# Fitting a helical minibinder to a DUF4258 protein

A threonine, perched where a loop turns into a helix, was the landmark of the site we are going to look at. It belonged to our target, a bacterial DUF4258 domain-containing protein, and around it lay a mix of hydrophobic and charged residues.

Here is the target: MSKEPFKRSDALKFARRLLDEGSVVLKQHAKDRMKERRLATTDIENIIEGGFINSEGEQRDGRWTYVIETPRMGLAVAFRCDEAGEAHELVIVSVWRKS

And here is the starting minibinder, 94 residues long: SEKEKLLNKYKKDLKSDVKKLMKKYDKDYKKAEKAGNLKEFREKDAKKARKQFLKIFMDILDKAIIAGLSKEQIEELEALKDELSKGFEEVLNQ

The predicted pose of the binder on its target:
Amino acid sequence: MSKEPFKRSDALKFARRLLDEGSVVLKQHAKDRMKERRLATTDIENIIEGGFINSEGEQRDGRWTYVIETPRMGLAVAFRCDEAGEAHELVIVSVWRKS
Amino acid sequence: SEKEKLLNKYKKDLKSDVKKLMKKYDKDYKKAEKAGNLKEFREKDAKKARKQFLKIFMDILDKAIIAGLSKEQIEELEALKDELSKGFEEVLNQ
């Protein structure tokens, strides 16, 4: 049973916890953006640790996605949840530089 | 090819770094067992070890992307990471 969409503050807290626990995977699209834009995994870590979620989660293709932002960067994330609906893995969907 | 040689190097580096991490965890586990601190050790140090495992993989992933390895080659690295993760988790849960 899914507890999504998470509140913005909870989603950010879960993302930071999952990063600290090492429970992170990257989708191919995120890796493609990293190659195209010369971004490193440290950029992703910095956005999670120093960013904010300014909008509610959006559902795309049956998956809730959240945007974590700093003034310079954006990061789209999703969560894999266990049977109890708790987030157990952070999925990096995309990463970009703000104009 | 040069990229295939780099892939093999990165696989070797991943295996080596994970093996070193597992050996360090086992050494610290034995110290905690001797000191009677296994309950606290498992909870705290397993989290540290998982975080270090992710860092080892992410550093290699960054190198592979910069070096221009193909999607298939990066998938081989990810498959190896998943395989190593299973053995790593068994060590953590001993």

Every structure and binding effect that follows, however believable, was computed rather than measured. Each design was built from, and compared with, the best one so far, which I will call the parent sequence.

## The middle of helix 2, and helix 1

The first design changed binder Asp62 to Val, in helix 2, and it ranked far lower. The aspartate had rested against target Ala40 and that landmark, Thr41, hydrogen-bonding to both the threonine's backbone and its side chain. A valine side chain can make neither bond, a likely cause, although the new complex could not be placed reliably.

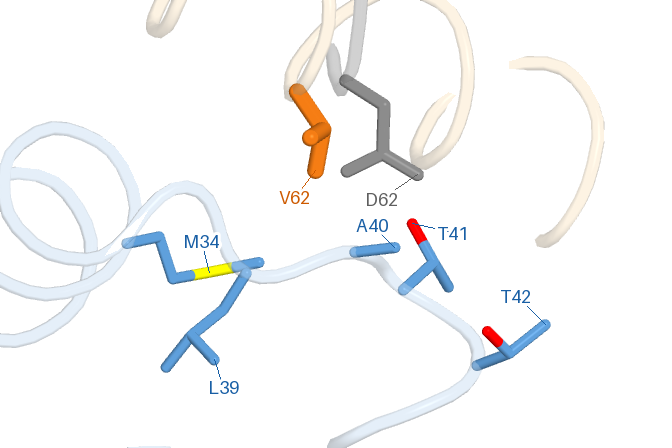
Binder Asp62 to Val near target Ala40 and Thr41, with the old side chain in gray, the new one in orange and target residues in blue. Only one of the repeated predictions is pictured each time, with dashes for its possible hydrogen bonds; the discussion ignores those that don't recur across predictions.

Over in helix 1, binder Leu14 to Phe left computed binding essentially unchanged. Neither side chain kept in touch with the target, and the substitution was not retained.

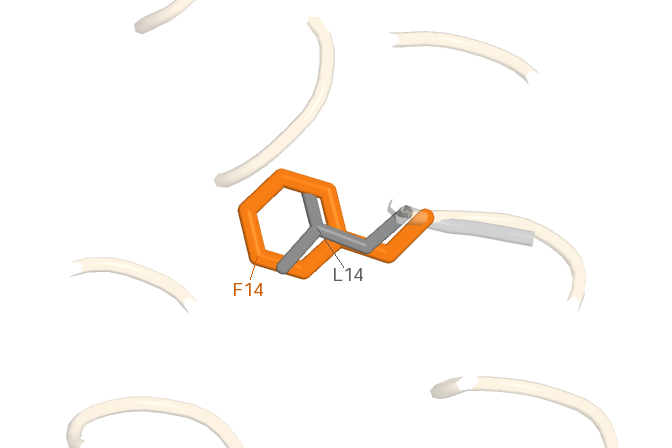
Binder Leu14 to Phe, with no target residue near enough to draw.

## The two ends of helix 2

With binder Ile65 to Leu, the modelled interface improved, giving a new parent sequence. Isoleucine had touched Lys31, Met34 and Lys35 on a target helix. Leucine touched only Met34, while the backbone of binder Leu69 gained a hydrogen bond to target Lys35. Since these side chains are isomers, shape presumably mattered: moving the branch outward may have let the helices settle together.

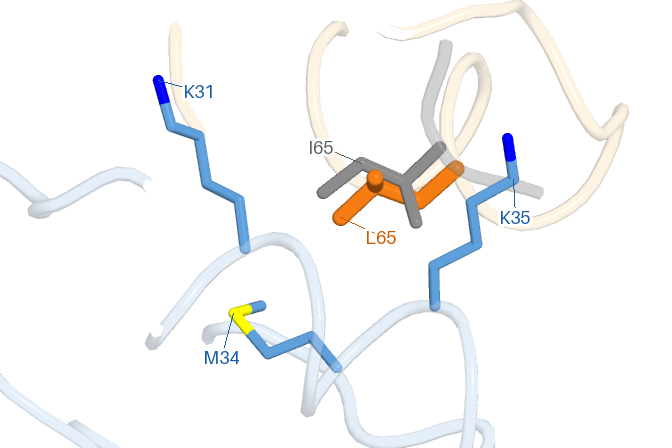
Binder Ile65 to Leu beside target Lys31, Met34 and Lys35.

The next design combined binder Lys47 to Arg with Leu65 to Phe, and computed binding went down sharply. Lys47, earlier in helix 2, had lain against target Asp20 and Glu21, forming a salt bridge with Asp20. Arginine kept only the Glu21 contact. Phenylalanine reached target Lys31 and Lys35 as well as Met34. The lost bridge, the bulkier ring or both could have been responsible.

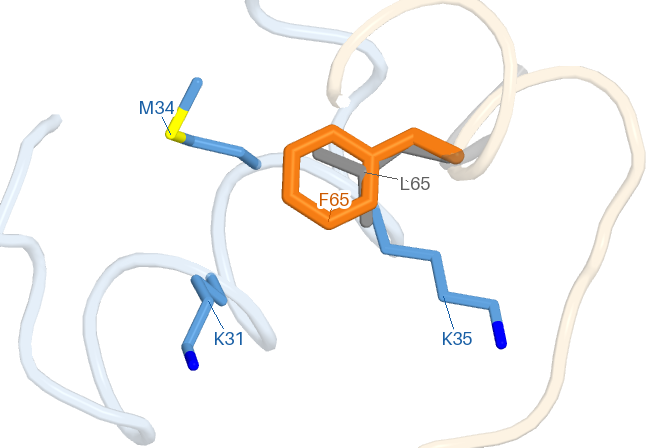
Binder Leu65 to Phe facing target Lys31, Met34 and Lys35.

Binder Lys47 to His, made alone, was predicted to destabilize the complex. Histidine still met target Asp20 and Glu21, but traded the salt bridge for hydrogen bonds to the backbone and side chain of Asp20. Being mostly neutral, it probably suited this acidic patch less well than lysine.

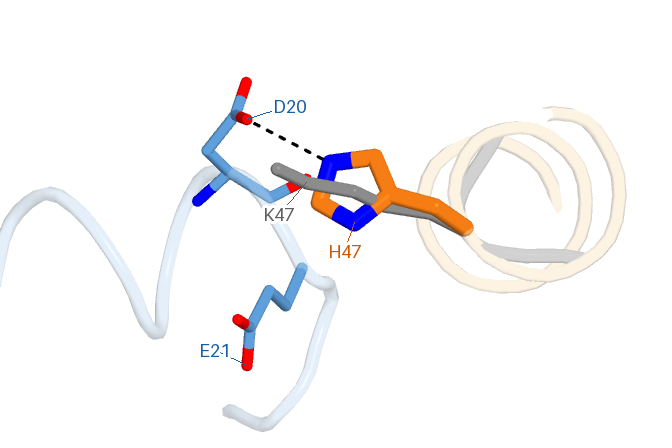
Binder Lys47 to His next to target Asp20 and Glu21.

## The loop leading into target Thr41

When binder Asp62 went to Gln, the design ranked lower. Glutamine gave up the bonds to target Thr41, lying against Met34 and Ala40 and bonding to the Leu39 backbone. Binder Asp59 picked up a bond to Thr41 and some new packing appeared nearby, but the binder lost its Lys47 salt bridge, its Leu65 contact with target Met34 and its Leu69 hydrogen bond. The longer, neutral side chain seems to have shifted the whole helix.

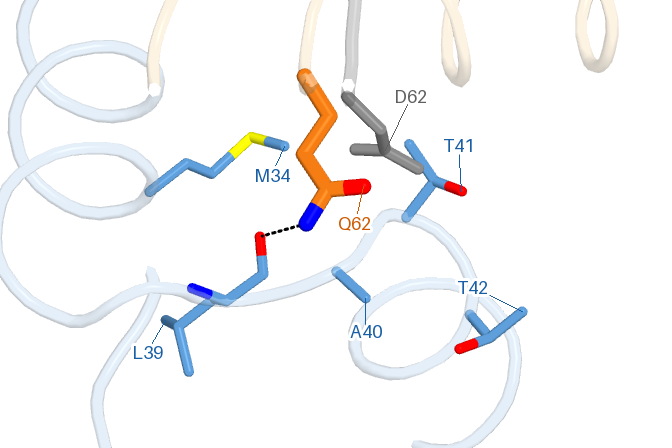
Binder Asp62 to Gln among target Met34, Leu39, Ala40 and Thr41.

Then came binder Asp28 to Lys together with Ile66 to His. Computed binding went up, and both substitutions were carried forward. Position 28, in helix 1, had no lasting target contact before or after. Ile66 had none either, but histidine hydrogen-bonded to the backbone of target Met34 and Leu39.

Elsewhere, binder Lys55 gained a salt bridge to target Glu45, and binder Met58 gained a contact with target Leu26 and a backbone bond to Thr41, while binder Asp62 lost its bond to the Thr41 side chain. The histidine is a tempting explanation, but neither substitution was made alone.

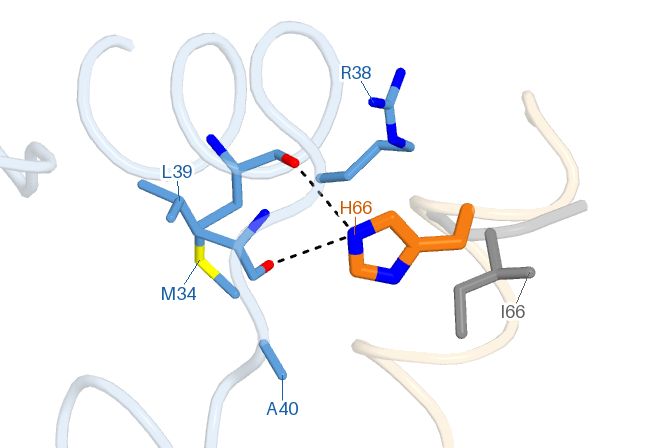
Binder Ile66 to His alongside target Met34, Arg38, Leu39 and Ala40.

Binder Asp62 to Leu made the modelled interface deteriorate badly. Leucine leaned on target Met34, Ala40 and Thr41 but could not bond to the Thr41 backbone. The binder's Lys55 bridge, Met58 backbone bond and Leu65 contact with target Met34 also went, despite new polar links from binder Lys51 and Asp59. The start of a helix exposes backbone NH groups, which probably favored a carboxylate over a hydrocarbon of similar shape.

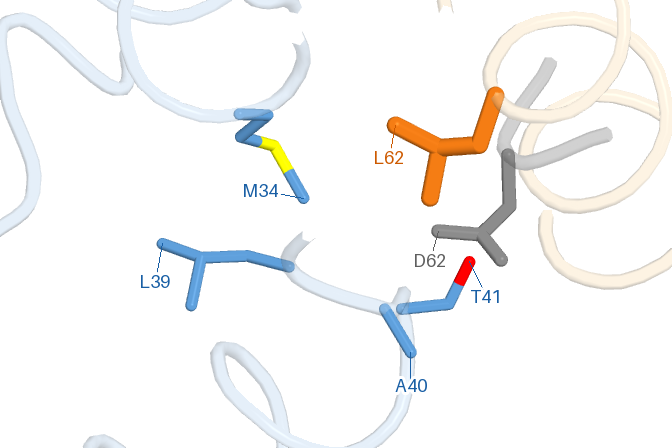
Binder Asp62 to Leu against target Met34, Leu39, Ala40 and Thr41.

## The patches around target Val24 and Lys31

Changing binder Leu54 to Arg, also in helix 2, was predicted to destabilize the complex greatly. Leucine had covered target Gly22 and Val24. Arginine instead touched target Leu19, bonded to its backbone and formed a salt bridge with Glu45. Those polar contacts apparently could not repay the loss of a snug hydrophobic fit.

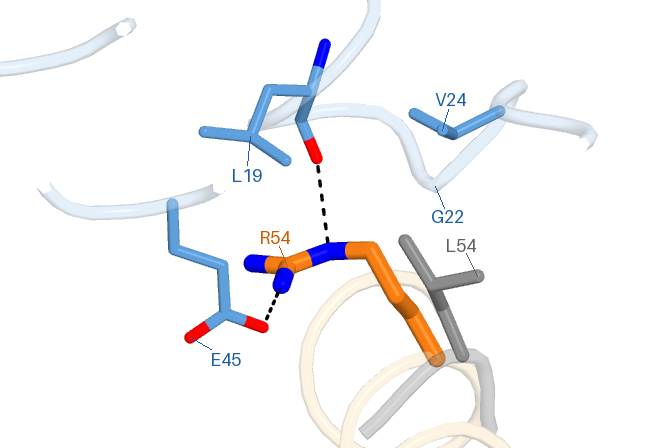
Binder Leu54 to Arg with target Leu19, Gly22, Val24 and Glu45.

The design carrying binder Leu65 to Tyr ranked far below the parent sequence. There, leucine had sat against target Lys31 and Met34. Tyrosine yielded no trustworthy arrangement of the complex, so crowding by its ring remained only a guess.

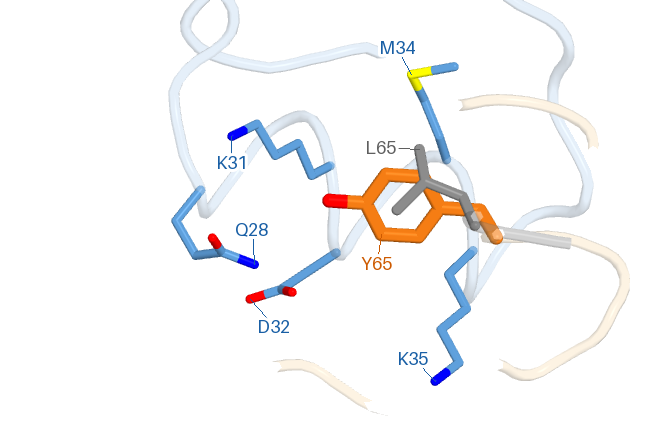
Binder Leu65 to Tyr near target Lys31, Asp32, Met34 and Lys35.

In helix 3, binder Glu78 to Tyr sent computed binding steeply down. Glutamate had formed a salt bridge with target Lys31, which a neutral ring cannot reproduce. That loss may explain the drop, but the model was too uncertain to show what tyrosine did instead.

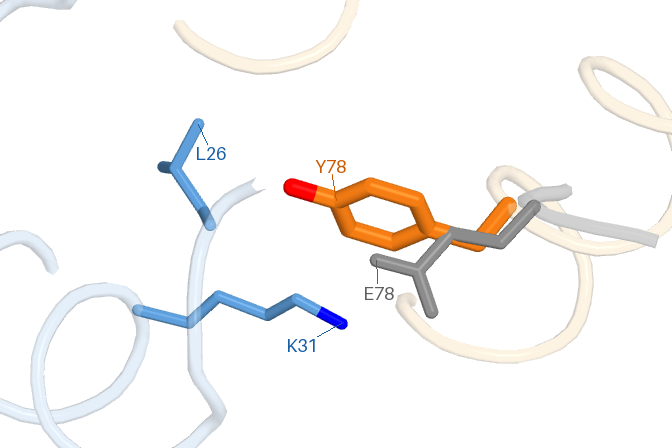
Binder Glu78 to Tyr beside target Leu26 and Lys31.

## Either side of target Thr41

Binder His66 to Gln ranked about level with the parent sequence, so histidine stayed. Its bonds to the backbone of target Met34 and Leu39 gave way to glancing contacts with Met34, Arg38 and Leu39. Meanwhile binder Asp62 regained its bond to the side chain of target Thr41, and binder Met58 lost its backbone bond. Perhaps the changes offset each other, or the histidine's bonds were worth less than they looked.

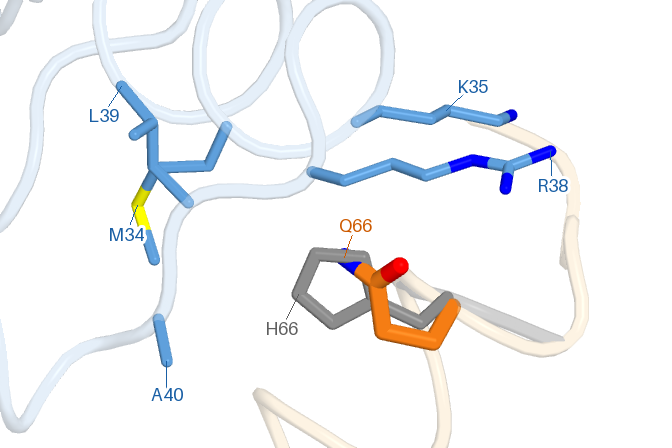
Binder His66 to Gln by target Met34, Arg38 and Leu39.

Two turns back along helix 2, binder Met58 to Trp was predicted to stabilize the complex, and it entered the parent sequence. Methionine had touched target Leu26 and Thr41, whereas tryptophan spread across Leu19, Val24, Thr41 and Glu45. Its broad ring plausibly buried more of this partly hydrophobic surface. Binder Asp62 also recovered its bond to the Thr41 side chain, and binder Lys47 gained a salt bridge to target Glu21 as binder Lys51 lost one to target Asp20.

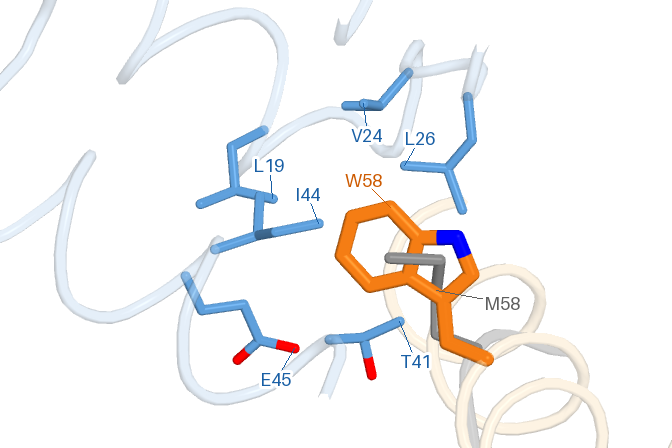
Binder Met58 to Trp amid target Leu19, Val24, Leu26, Thr41 and Glu45.

## The target surface from Lys31 to Thr41

With Trp58 in place, binder Leu65 to Tyr came up again, and the modelled interface deteriorated markedly. Tyrosine added target Lys35 to leucine's Met34 contact, but next door, binder His66 lost its contact with target Arg38 and its bond to the Leu39 backbone. The ring may have pushed this end of the helix out of position, even though binder Lys51 and Trp58 gained contacts farther away.

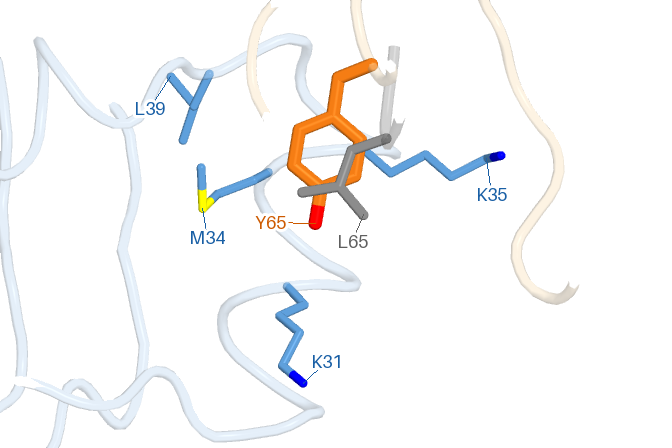
Binder Leu65 to Tyr with target Lys31, Met34, Lys35 and Leu39.

On the same parent sequence, binder Asp62 to Val ranked lower. Valine still rested on target Ala40 and Thr41, but the hydrogen bonds to Thr41 were gone. Extra contacts from binder Lys51, Trp58 and Leu65 did not make up the difference, suggesting that filling the space was only part of the aspartate's job.

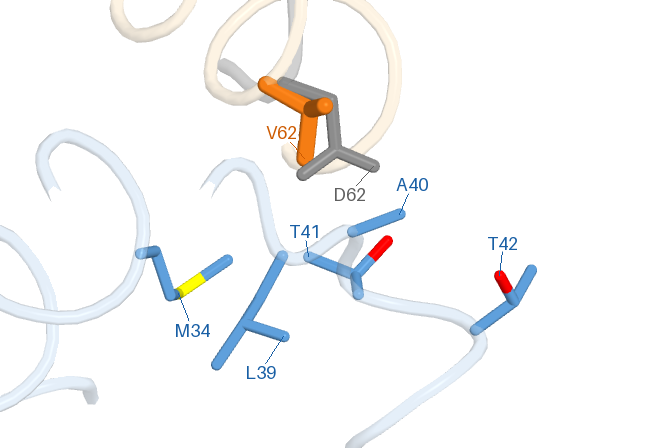
Binder Asp62 to Val facing target Leu39, Ala40, Thr41 and Thr42.

Pairing binder Asp62 to Leu with Glu78 to Asp brought computed binding down. Leucine kept only the contact with target Ala40, while the shorter acid at position 78 still bridged to target Lys31. The earlier leucine result pointed toward position 62, although a cost from Asp78 could not be excluded.

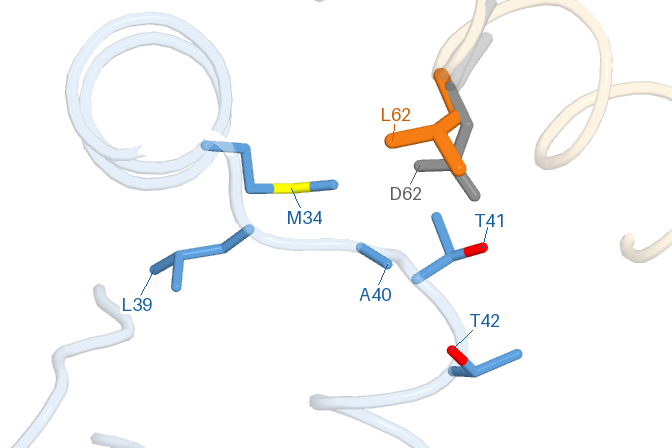
Binder Asp62 to Leu near target Met34, Ala40, Thr41 and Thr42.

## The interface as a whole

The best design overall carried four binder substitutions: Asp28 to Lys, Met58 to Trp, Ile65 to Leu and Ile66 to His. It ranked far higher than the start, and its interface was predicted with confidence.

Here is its sequence: SEKEKLLNKYKKDLKSDVKKLMKKYDKKYKKAEKAGNLKEFREKDAKKARKQFLKIFWDILDKALHAGLSKEQIEELEALKDELSKGFEEVLNQ

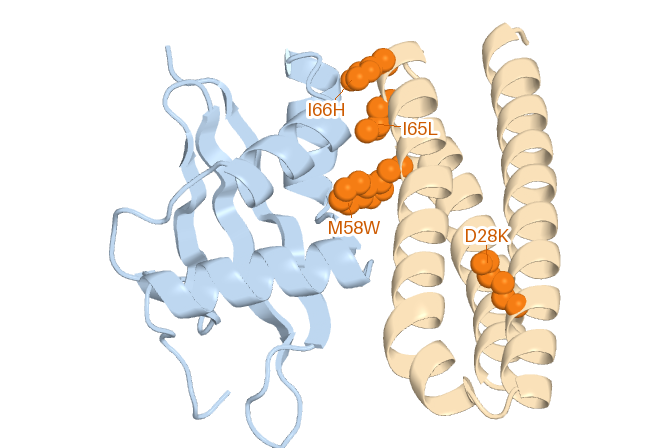
The whole final complex, with the target in pale blue, the binder in pale orange and side chains that differ from the start as orange spheres.

So what did this target want from a binder? The predictions favored an interface carried mainly by helix 2, with leucine at 54 over target Gly22 and Val24, tryptophan at 58 across the neighboring surface, and leucine at 65 against target Met34. Between those last two they favored aspartate at 62, hydrogen-bonded to target Thr41. Every design that replaced it ranked lower.

Around the edges, they favored lysine at binder position 47, near the target's Asp20 and Glu21, and an acid at 78, opposite target Lys31. Binder position 66 accepted histidine or glutamine about equally.

The things to avoid, by these predictions, were a neutral side chain at 62, arginine at 54, tyrosine at 78 and an aromatic ring at 65. Extra bulk was welcome at 58, but a longer list of contacts did not by itself mean better computed binding.